Target, a bacterial N-acetyltransferase domain-containing protein: MAEIKIELLSNTPGTRAALSRILVEVVANGGSVGFMHPLSLVEADSFWEASLTAAAKGDRIVLGAFEGSNLVATVTLLLSLPPNQPHRAEIAKMMTLVSYRGRGIAKMLLQAAEGLAVEHQRTLLVLDTAQYEGASGLYEKQGFNLTGIIPDYALKPHGGLTGTMVYWKRIGKAV

Starting design, a 63-residue minibinder: VKWTSRDQRLALAMWPLDQEPGDLPFARFLFRAAILGRGSLSPERKRRLDRLARKYRRQIERQ

The two are predicted to dock like this:
Amino acid sequence: MAEIKIELLSNTPGTRAALSRILVEVVANGGSVGFMHPLSLVEADSFWEASLTAAAKGDRIVLGAFEGSNLVATVTLLLSLPPNQPHRAEIAKMMTLVSYRGRGIAKMLLQAAEGLAVEHQRTLLVLDTAQYEGASGLYEKQGFNLTGIIPDYALKPHGGLTGTMVYWKRIGKAV
Amino acid sequence: VKWTSRDQRLALAMWPLDQEPGDLPFARFLFRAAILGRGSLSPERKRRLDRLARKYRRQIERQ
């Protein structure tokens, strides 16, 4: 099996291009990550430039999973939350290229994101994932707890409403 | 020594494990070194990583 390495991403044209191809592919294949199909590379680049600019300010961390020089998956750890929530972080934009799914890459990204949240003194992670077609099994296996389902939360990328499943996990226990 | 992809995978896998308290500071060091580049993996630390990976092998395999 090819080696996978997890790295923090920064705002370079090459990184934005690679992230944009992931976002466009995932959306085209039904991934509910806040965008509708069709999504242009220009629109995707604009999103990633804003996201990586926020990362440079310390407001979030964008992680990538690499096979060699190829960026094949990503996740975002959100750290800029309201002033009464300095202990909380969020997981967002978990995406793996279709051909790279089922290889444990999302698990590695989640483990890295949780460890970084602990390093930033966060004690509570929160996320949501699409009902039925999301990654609920991954999160439950990694110790996240389902708090509820919000019906009709978002449009799927090709149309039709879907609910979202809201999860939490207490972290930073011991050490 | 140089961090391999295997070494990073083990550092990531060991971080969330239910470990003995004496092992936790080193697991935290491994994560910081592997992901944040904080610290180096000396031959002695590499041997310790390998010992901990064996010690917790069943938990790692269950992930």

The site combined a target helix, running through K107 to E119, with the strand bearing K5 and I6 and the adjoining loop at E3. Target I6, M108, A112, G115 and L116 formed a largely nonpolar surface with charged residues around its edge. In the starting design, the binder's first helix presented S5, Q8, L12 and W15 to this site, its second helix presented R28, F31, R32, I35 and L36, and its terminal Q63 reached target K107 and Q111.

All structures here were predicted, and every outcome was computed from the modelled interface rather than measured. Each variant was made from the working design, the best so far, and replaced it only by outperforming it.

## Variant 1: A13R/R32K

A13R/R32K was a far poorer predicted binder than the starting design, and it could not be placed reliably on the target. Binder A13, in the first helix, had only grazed target Q111, while R32, in the second, had packed against target E119 and formed a salt bridge with it. Lysine keeps the charge but has less reach and fewer hydrogen-bond donors, and arginine at 13 adds considerable bulk. Either mutation could have been responsible.

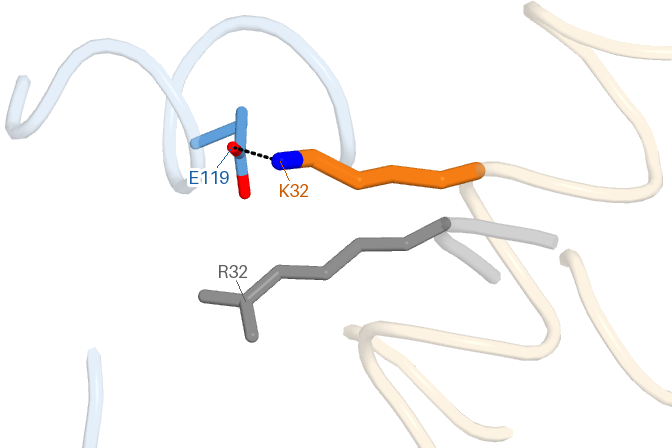
R32K beside target E119, with the old side chain in gray, the new one in orange and target residues in blue. Dashes in these pictures mark polar contacts in a single prediction; some don't hold up in repeat predictions, and the text doesn't count them.

## Variant 2: R6D

R6D left predicted affinity essentially unchanged and was not kept. Neither side chain at this first-helix position made a lasting contact with the target, which probably explains why a charge reversal was tolerated. Elsewhere, binder L12 lost its packing on target Q111, and binder L36 its packing on target L116.

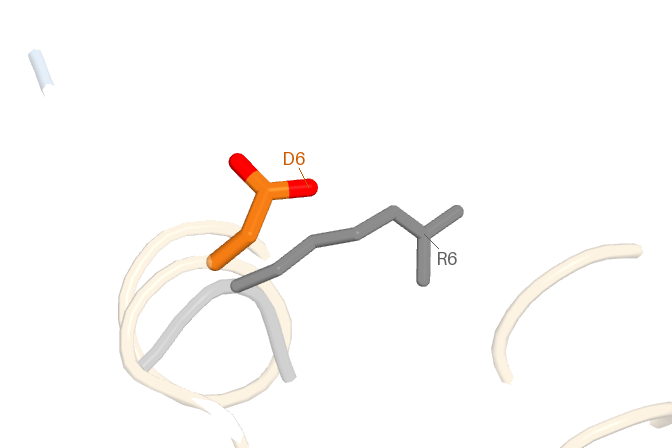
R6D, with no target residue near enough to be drawn.

## Variant 3: L36V

With L36V, predicted affinity decreased. Binder L36, in the second helix, had rested against target L116, and the variant had no dependable binding pose. Valine is also hydrophobic, but it is shorter and less favorable in a helix, so it may have fallen short of the target leucine.

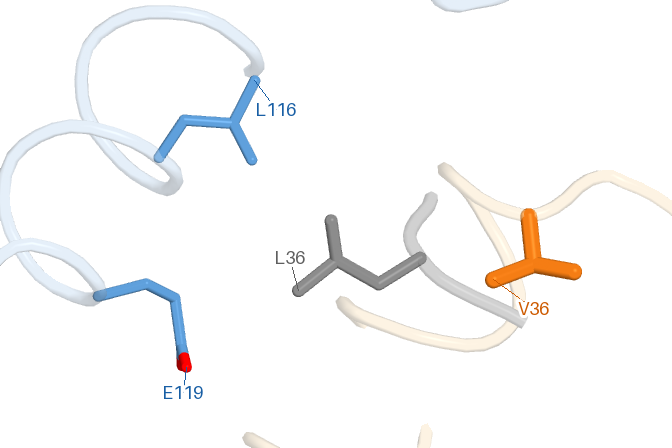
L36V with target L116 and E119.

## Variant 4: Q8D

Q8D underperformed in silico. Binder Q8, in the first helix, had packed on target I6 and hydrogen-bonded to its backbone. Aspartate instead formed a salt bridge with target K5, while lying close to the like charge of target E3.

The surrounding contacts shifted too. Binder L12 lost target I6 and Q111, binder S5 stopped packing on target K5, and binder R38 came near that positively charged lysine. Binder R9 and W15 gained packing on target M108 and K173, respectively. The new contacts apparently did not make up for the lost hold on the strand.

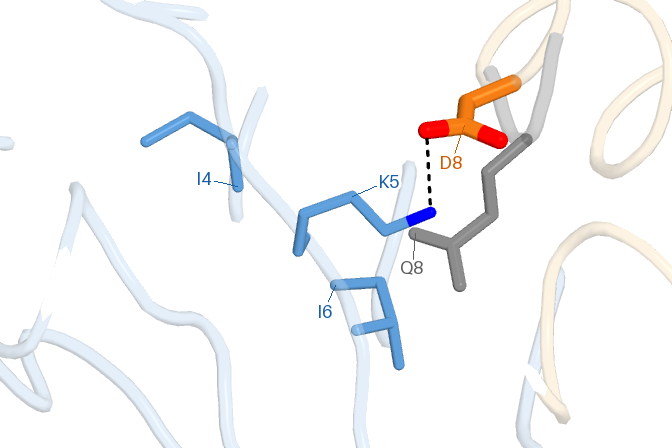
Q8D with target I4, K5 and I6.

## Variant 5: F31I

Predicted affinity fell sharply with F31I, and no convincing complex emerged. From the second helix, binder F31 had covered target A112, G115, L116 and E119. Alanine and glycine leave a shallow hollow on a helix surface that suits a broad aromatic ring. The smaller, branched isoleucine probably could not fill it.

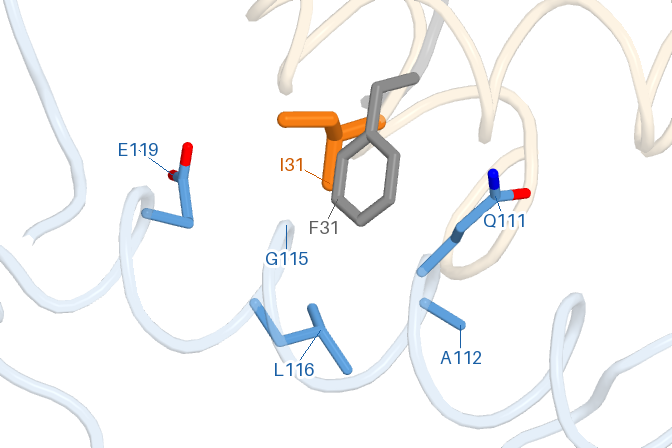
F31I with target Q111, A112, G115, L116 and E119.

## Variant 6: Q8L/R32I

Q8L/R32I performed far worse in silico, leaving the binder's position uncertain. Leucine cannot make the side-chain hydrogen bond from binder Q8 to the target I6 backbone, and isoleucine cannot replace the salt bridge from binder R32 to target E119. Both polar links were removed together, so their separate costs remained unknown.

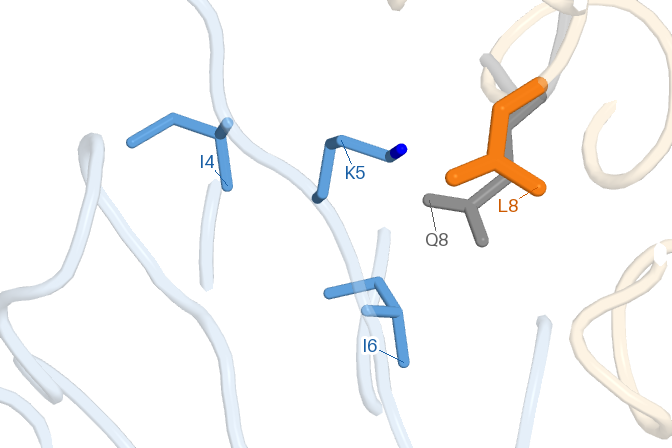
Q8L, overlaid on the earlier design's pose, with target I4, K5 and I6.

## Variant 7: L12E/L36V

L12E/L36V was a much poorer predicted binder, without a reliable pose. Binder L12 had sat among target I6, M108, Q111 and A112, bridging strand and helix. Burying a carboxylate in such nonpolar surroundings is usually costly. However, L36V had already been unfavorable alone, so the loss could not be assigned wholly to position 12.

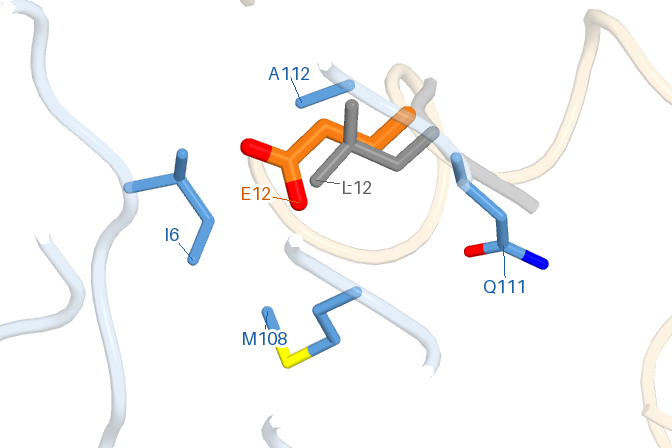
L12E, superimposed on the earlier pose, with target I6, M108, Q111 and A112.

## Variant 8: S5A/R62A

S5A/R62A increased predicted affinity and became the working design. Binder S5 had hydrogen-bonded to target E3 and packed on target E3 and K5, whereas alanine kept only the packing on E3. Binder R62, in the third helix, had brushed target K141, and its replacement made no persistent contact. Binder R9 gained packing on target M108.

Alanine may have steadied the first helix, or removing arginine may have eased repulsion from the target lysine. Neither mutation was tested alone, but the serine's hydrogen bond was evidently dispensable in this pair.

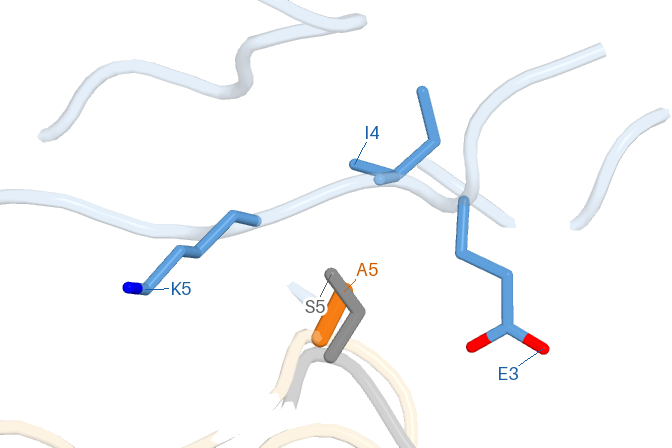
S5A with target E3, I4 and K5.

## Variant 9: L36V

On the new working design, L36V decreased predicted affinity steeply. The leucine had still packed on target L116, and shortening it again left no trustworthy pose. The mutations at binder positions 5 and 62 had not made valine acceptable here.

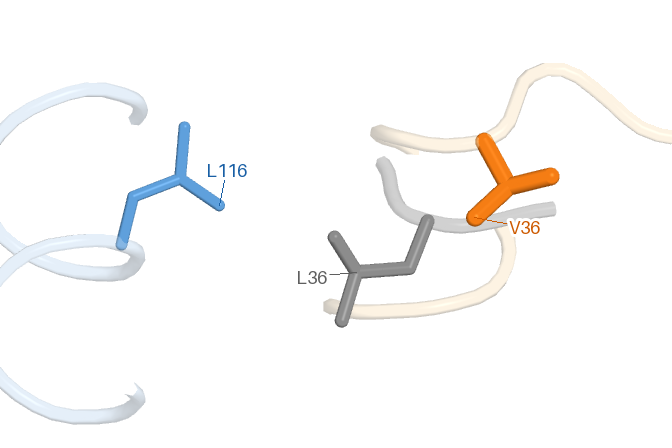
L36V with target L116.

## Variant 10: L24S

L24S outperformed the working design in silico and was carried forward. Neither leucine nor serine at this second-helix position touched the target consistently, and the only contact change was that binder F31 stopped packing on target E119. The contacts did not explain the gain.

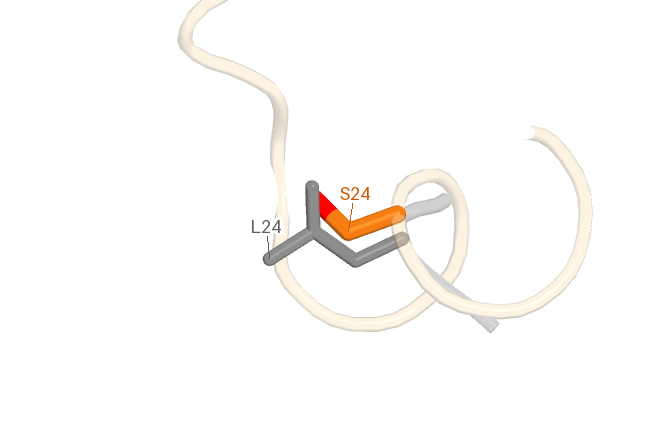
L24S, with no target residue within drawing range.

## Variant 11: F31A

F31A caused a large drop in predicted affinity, and the model could no longer dock the binder with confidence. The ring had lain across target A112, G115 and L116, a surface that a methyl group could hardly cover. Alanine favors helices, so this result, together with F31I, pointed to side-chain size and shape as the likely requirement.

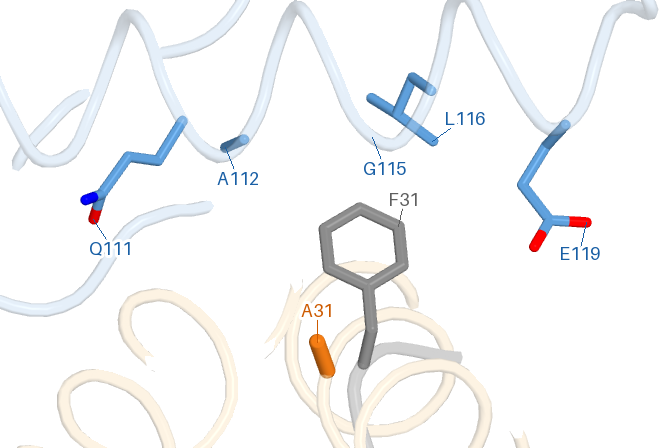
F31A with target Q111, A112, G115, L116 and E119.

## Variant 12: L36V

L36V, now combined with S5A/L24S/R62A, was again a poorer predicted binder. This time the complex could be interpreted: where leucine had packed on target L116, valine made only glancing contact. That supported the idea that binder position 36 needed reach as well as hydrophobicity.

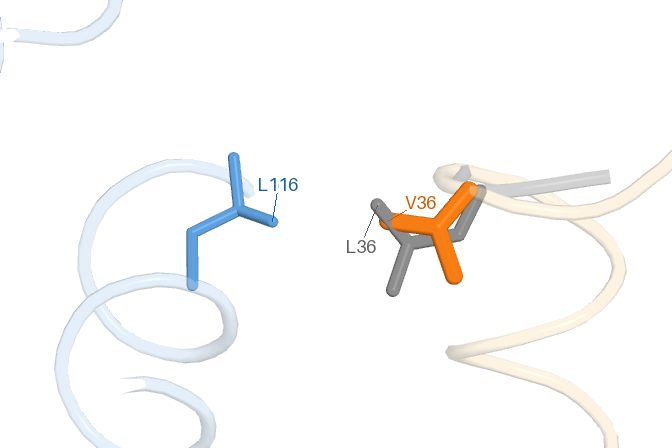
L36V next to target L116.

## Variant 13: Q8N/R45D

Q8N/R45D underperformed by a wide margin in silico and gave no settled pose. Binder Q8 had packed on target K5 and I6 while hydrogen-bonding to the I6 backbone. Binder R45, in the third helix, had no regular target partner. The shorter amide at position 8 was the more obvious suspect, although the charge reversal could have affected the binder's own fold.

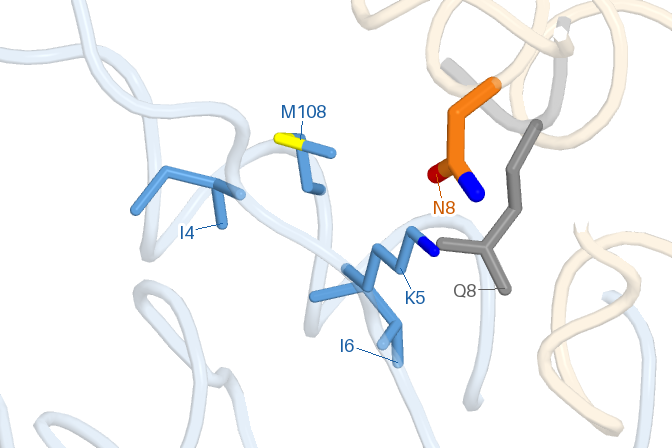
Q8N with target I4, K5, I6 and M108.

## Variant 14: Q8R

Q8R was a far poorer predicted binder, with no well-defined placement. Arginine can donate hydrogen bonds, but it is longer than glutamine and would bring a positive charge near target K5. It probably could not reproduce the glutamine's fit against the backbone of target I6.

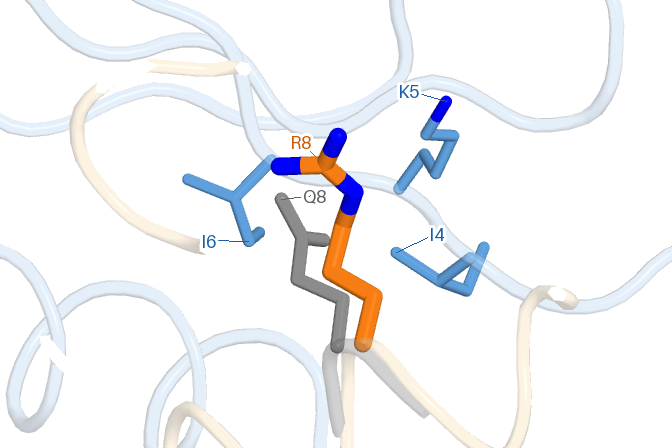
Q8R, laid onto the earlier pose, with target I4, K5 and I6.

## Variant 15: A13S

Predicted affinity decreased greatly with A13S, and the binding pose became uncertain. Binder A13 had scarcely met target Q111, so its contacts did not account for such a loss. Alanine may instead have supported the helix or the binder's internal packing, which would also fit the result for A13R/R32K.

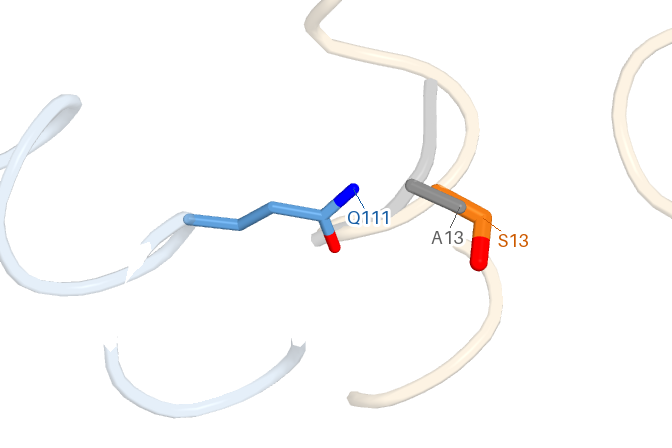
A13S with target Q111.

## Variant 16: L12K/L36K

L12K/L36K fared much worse in silico and yielded no credible complex. Binder L12 had packed on target M108, Q111 and A112, and binder L36 on target L116. Lysine is long enough for either position, but its charged tip is poorly suited to nonpolar surroundings. Either substitution, or both, could have disrupted the interface.

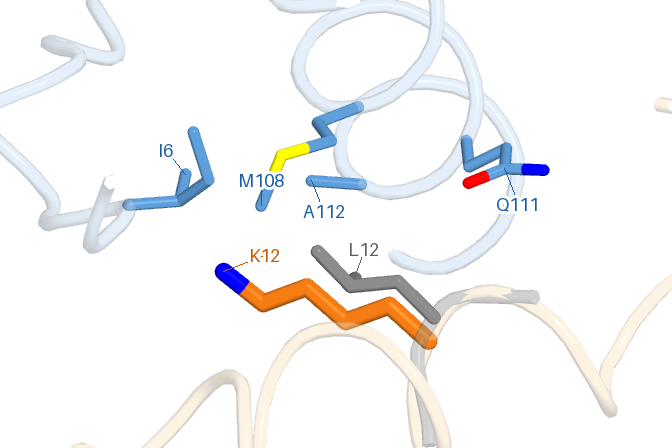
L12K, overlaid on the earlier pose, with target I6, M108, Q111 and A112.

## Variant 17: Q8N

Q8N alone lowered predicted affinity drastically, again without a reliable pose. It was therefore sufficient for a loss like that of variant 13. Asparagine keeps the amide but is one methylene shorter, probably too short to reach the target I6 backbone. Taken together, the substitutions at binder position 8 suggested that both length and chemistry mattered.

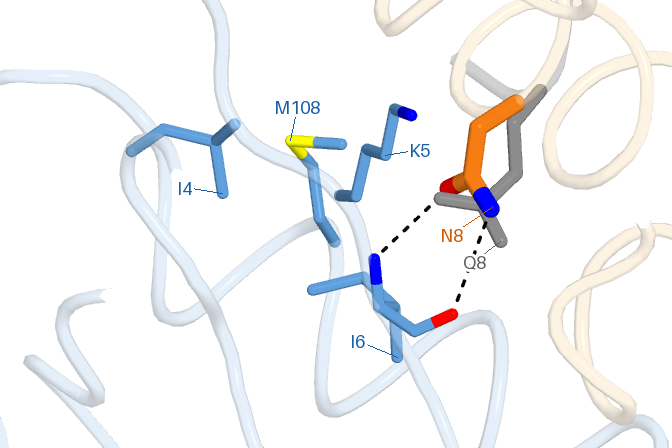
Q8N alongside target I4, K5, I6 and M108.

## Variant 18: W3M

W3M was a better predicted binder and became the working design. In the binder's N-terminal loop, tryptophan and methionine alike only skimmed target K5. A smaller, more flexible side chain may have been easier to accommodate, but the contacts offered no clear explanation.

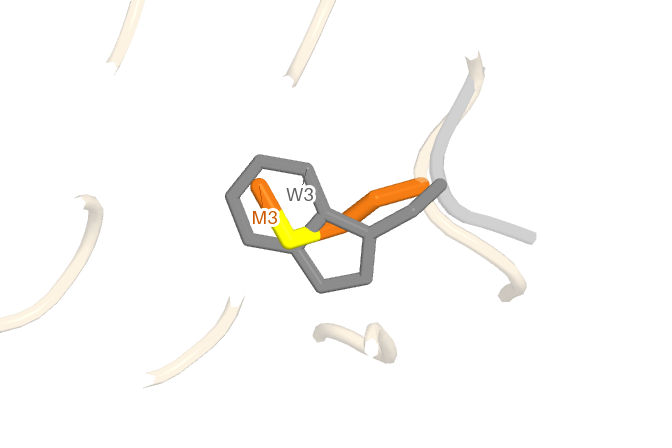
W3M, with no target residue close enough to be shown.

## Variant 19: A13M/Q63K

A13M/Q63K decreased predicted affinity severely, and the binder could not be positioned with confidence. Binder Q63 had hydrogen-bonded to target Q111, packed on target K107 and bonded to that lysine through its own backbone. Lysine at 63 would remove the side-chain amide and put a like charge near K107. Methionine also replaced the sensitive binder A13, so the two effects could not be separated.

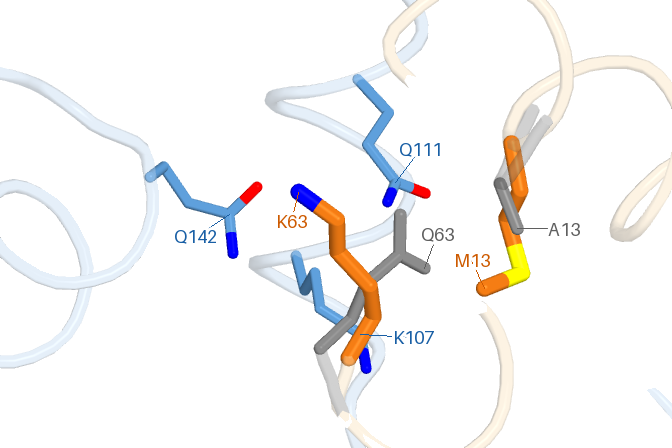
Q63K and A13M, superimposed on the earlier pose, with target K107, Q111 and Q142.

## The final design

The best design overall was variant 18, carrying W3M/S5A/L24S/R62A: VKMTARDQRLALAMWPLDQEPGDSPFARFLFRAAILGRGSLSPERKRRLDRLARKYRRQIEAQ

It was a far better predicted binder than the starting design, and its interface was modelled with confidence. All the retained mutations lay at the margin of the interface or away from it. In the final model, binder R6 also made a backbone hydrogen bond to target E3, while binder W15 and R28 hydrogen-bonded to the backbones of target Q111 and G115, respectively.

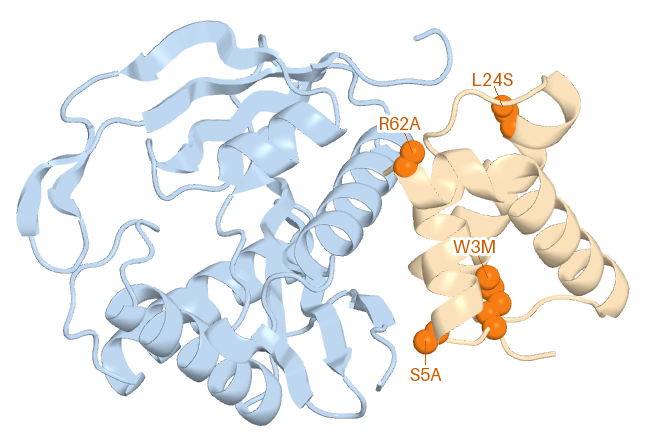
The whole final complex, with the target in pale blue, the binder in pale orange and side chains that differ from the start as orange spheres.

## What the predictions favor

For this target, the predictions favored a hydrophobic center with well-placed polar contacts around it. The clearest preferences in the binder were a broad aromatic F31 over target A112, G115 and L116, a full-length L36 against target L116, and Q8 reaching the target I6 backbone. Binder A13 was also best left alone, despite its minimal contact.

Other positions were supported less directly. Binder L12 filled the nonpolar patch between target I6 and M108, R32 paired with target E119, and Q63 held target K107 and Q111, but these were mutated only in pairs. Binder W15 over target E114, G115 and V118, R28 at target E119, and I35 against target I6 and L116 were never varied.

The predictions argued against shrinking the central hydrophobic side chains, putting charges among them, or changing the length or chemistry of Q8, even for a new salt bridge. They favored keeping that core intact and using smaller side chains at the periphery, as in the binder's M3, A5, S24 and A62.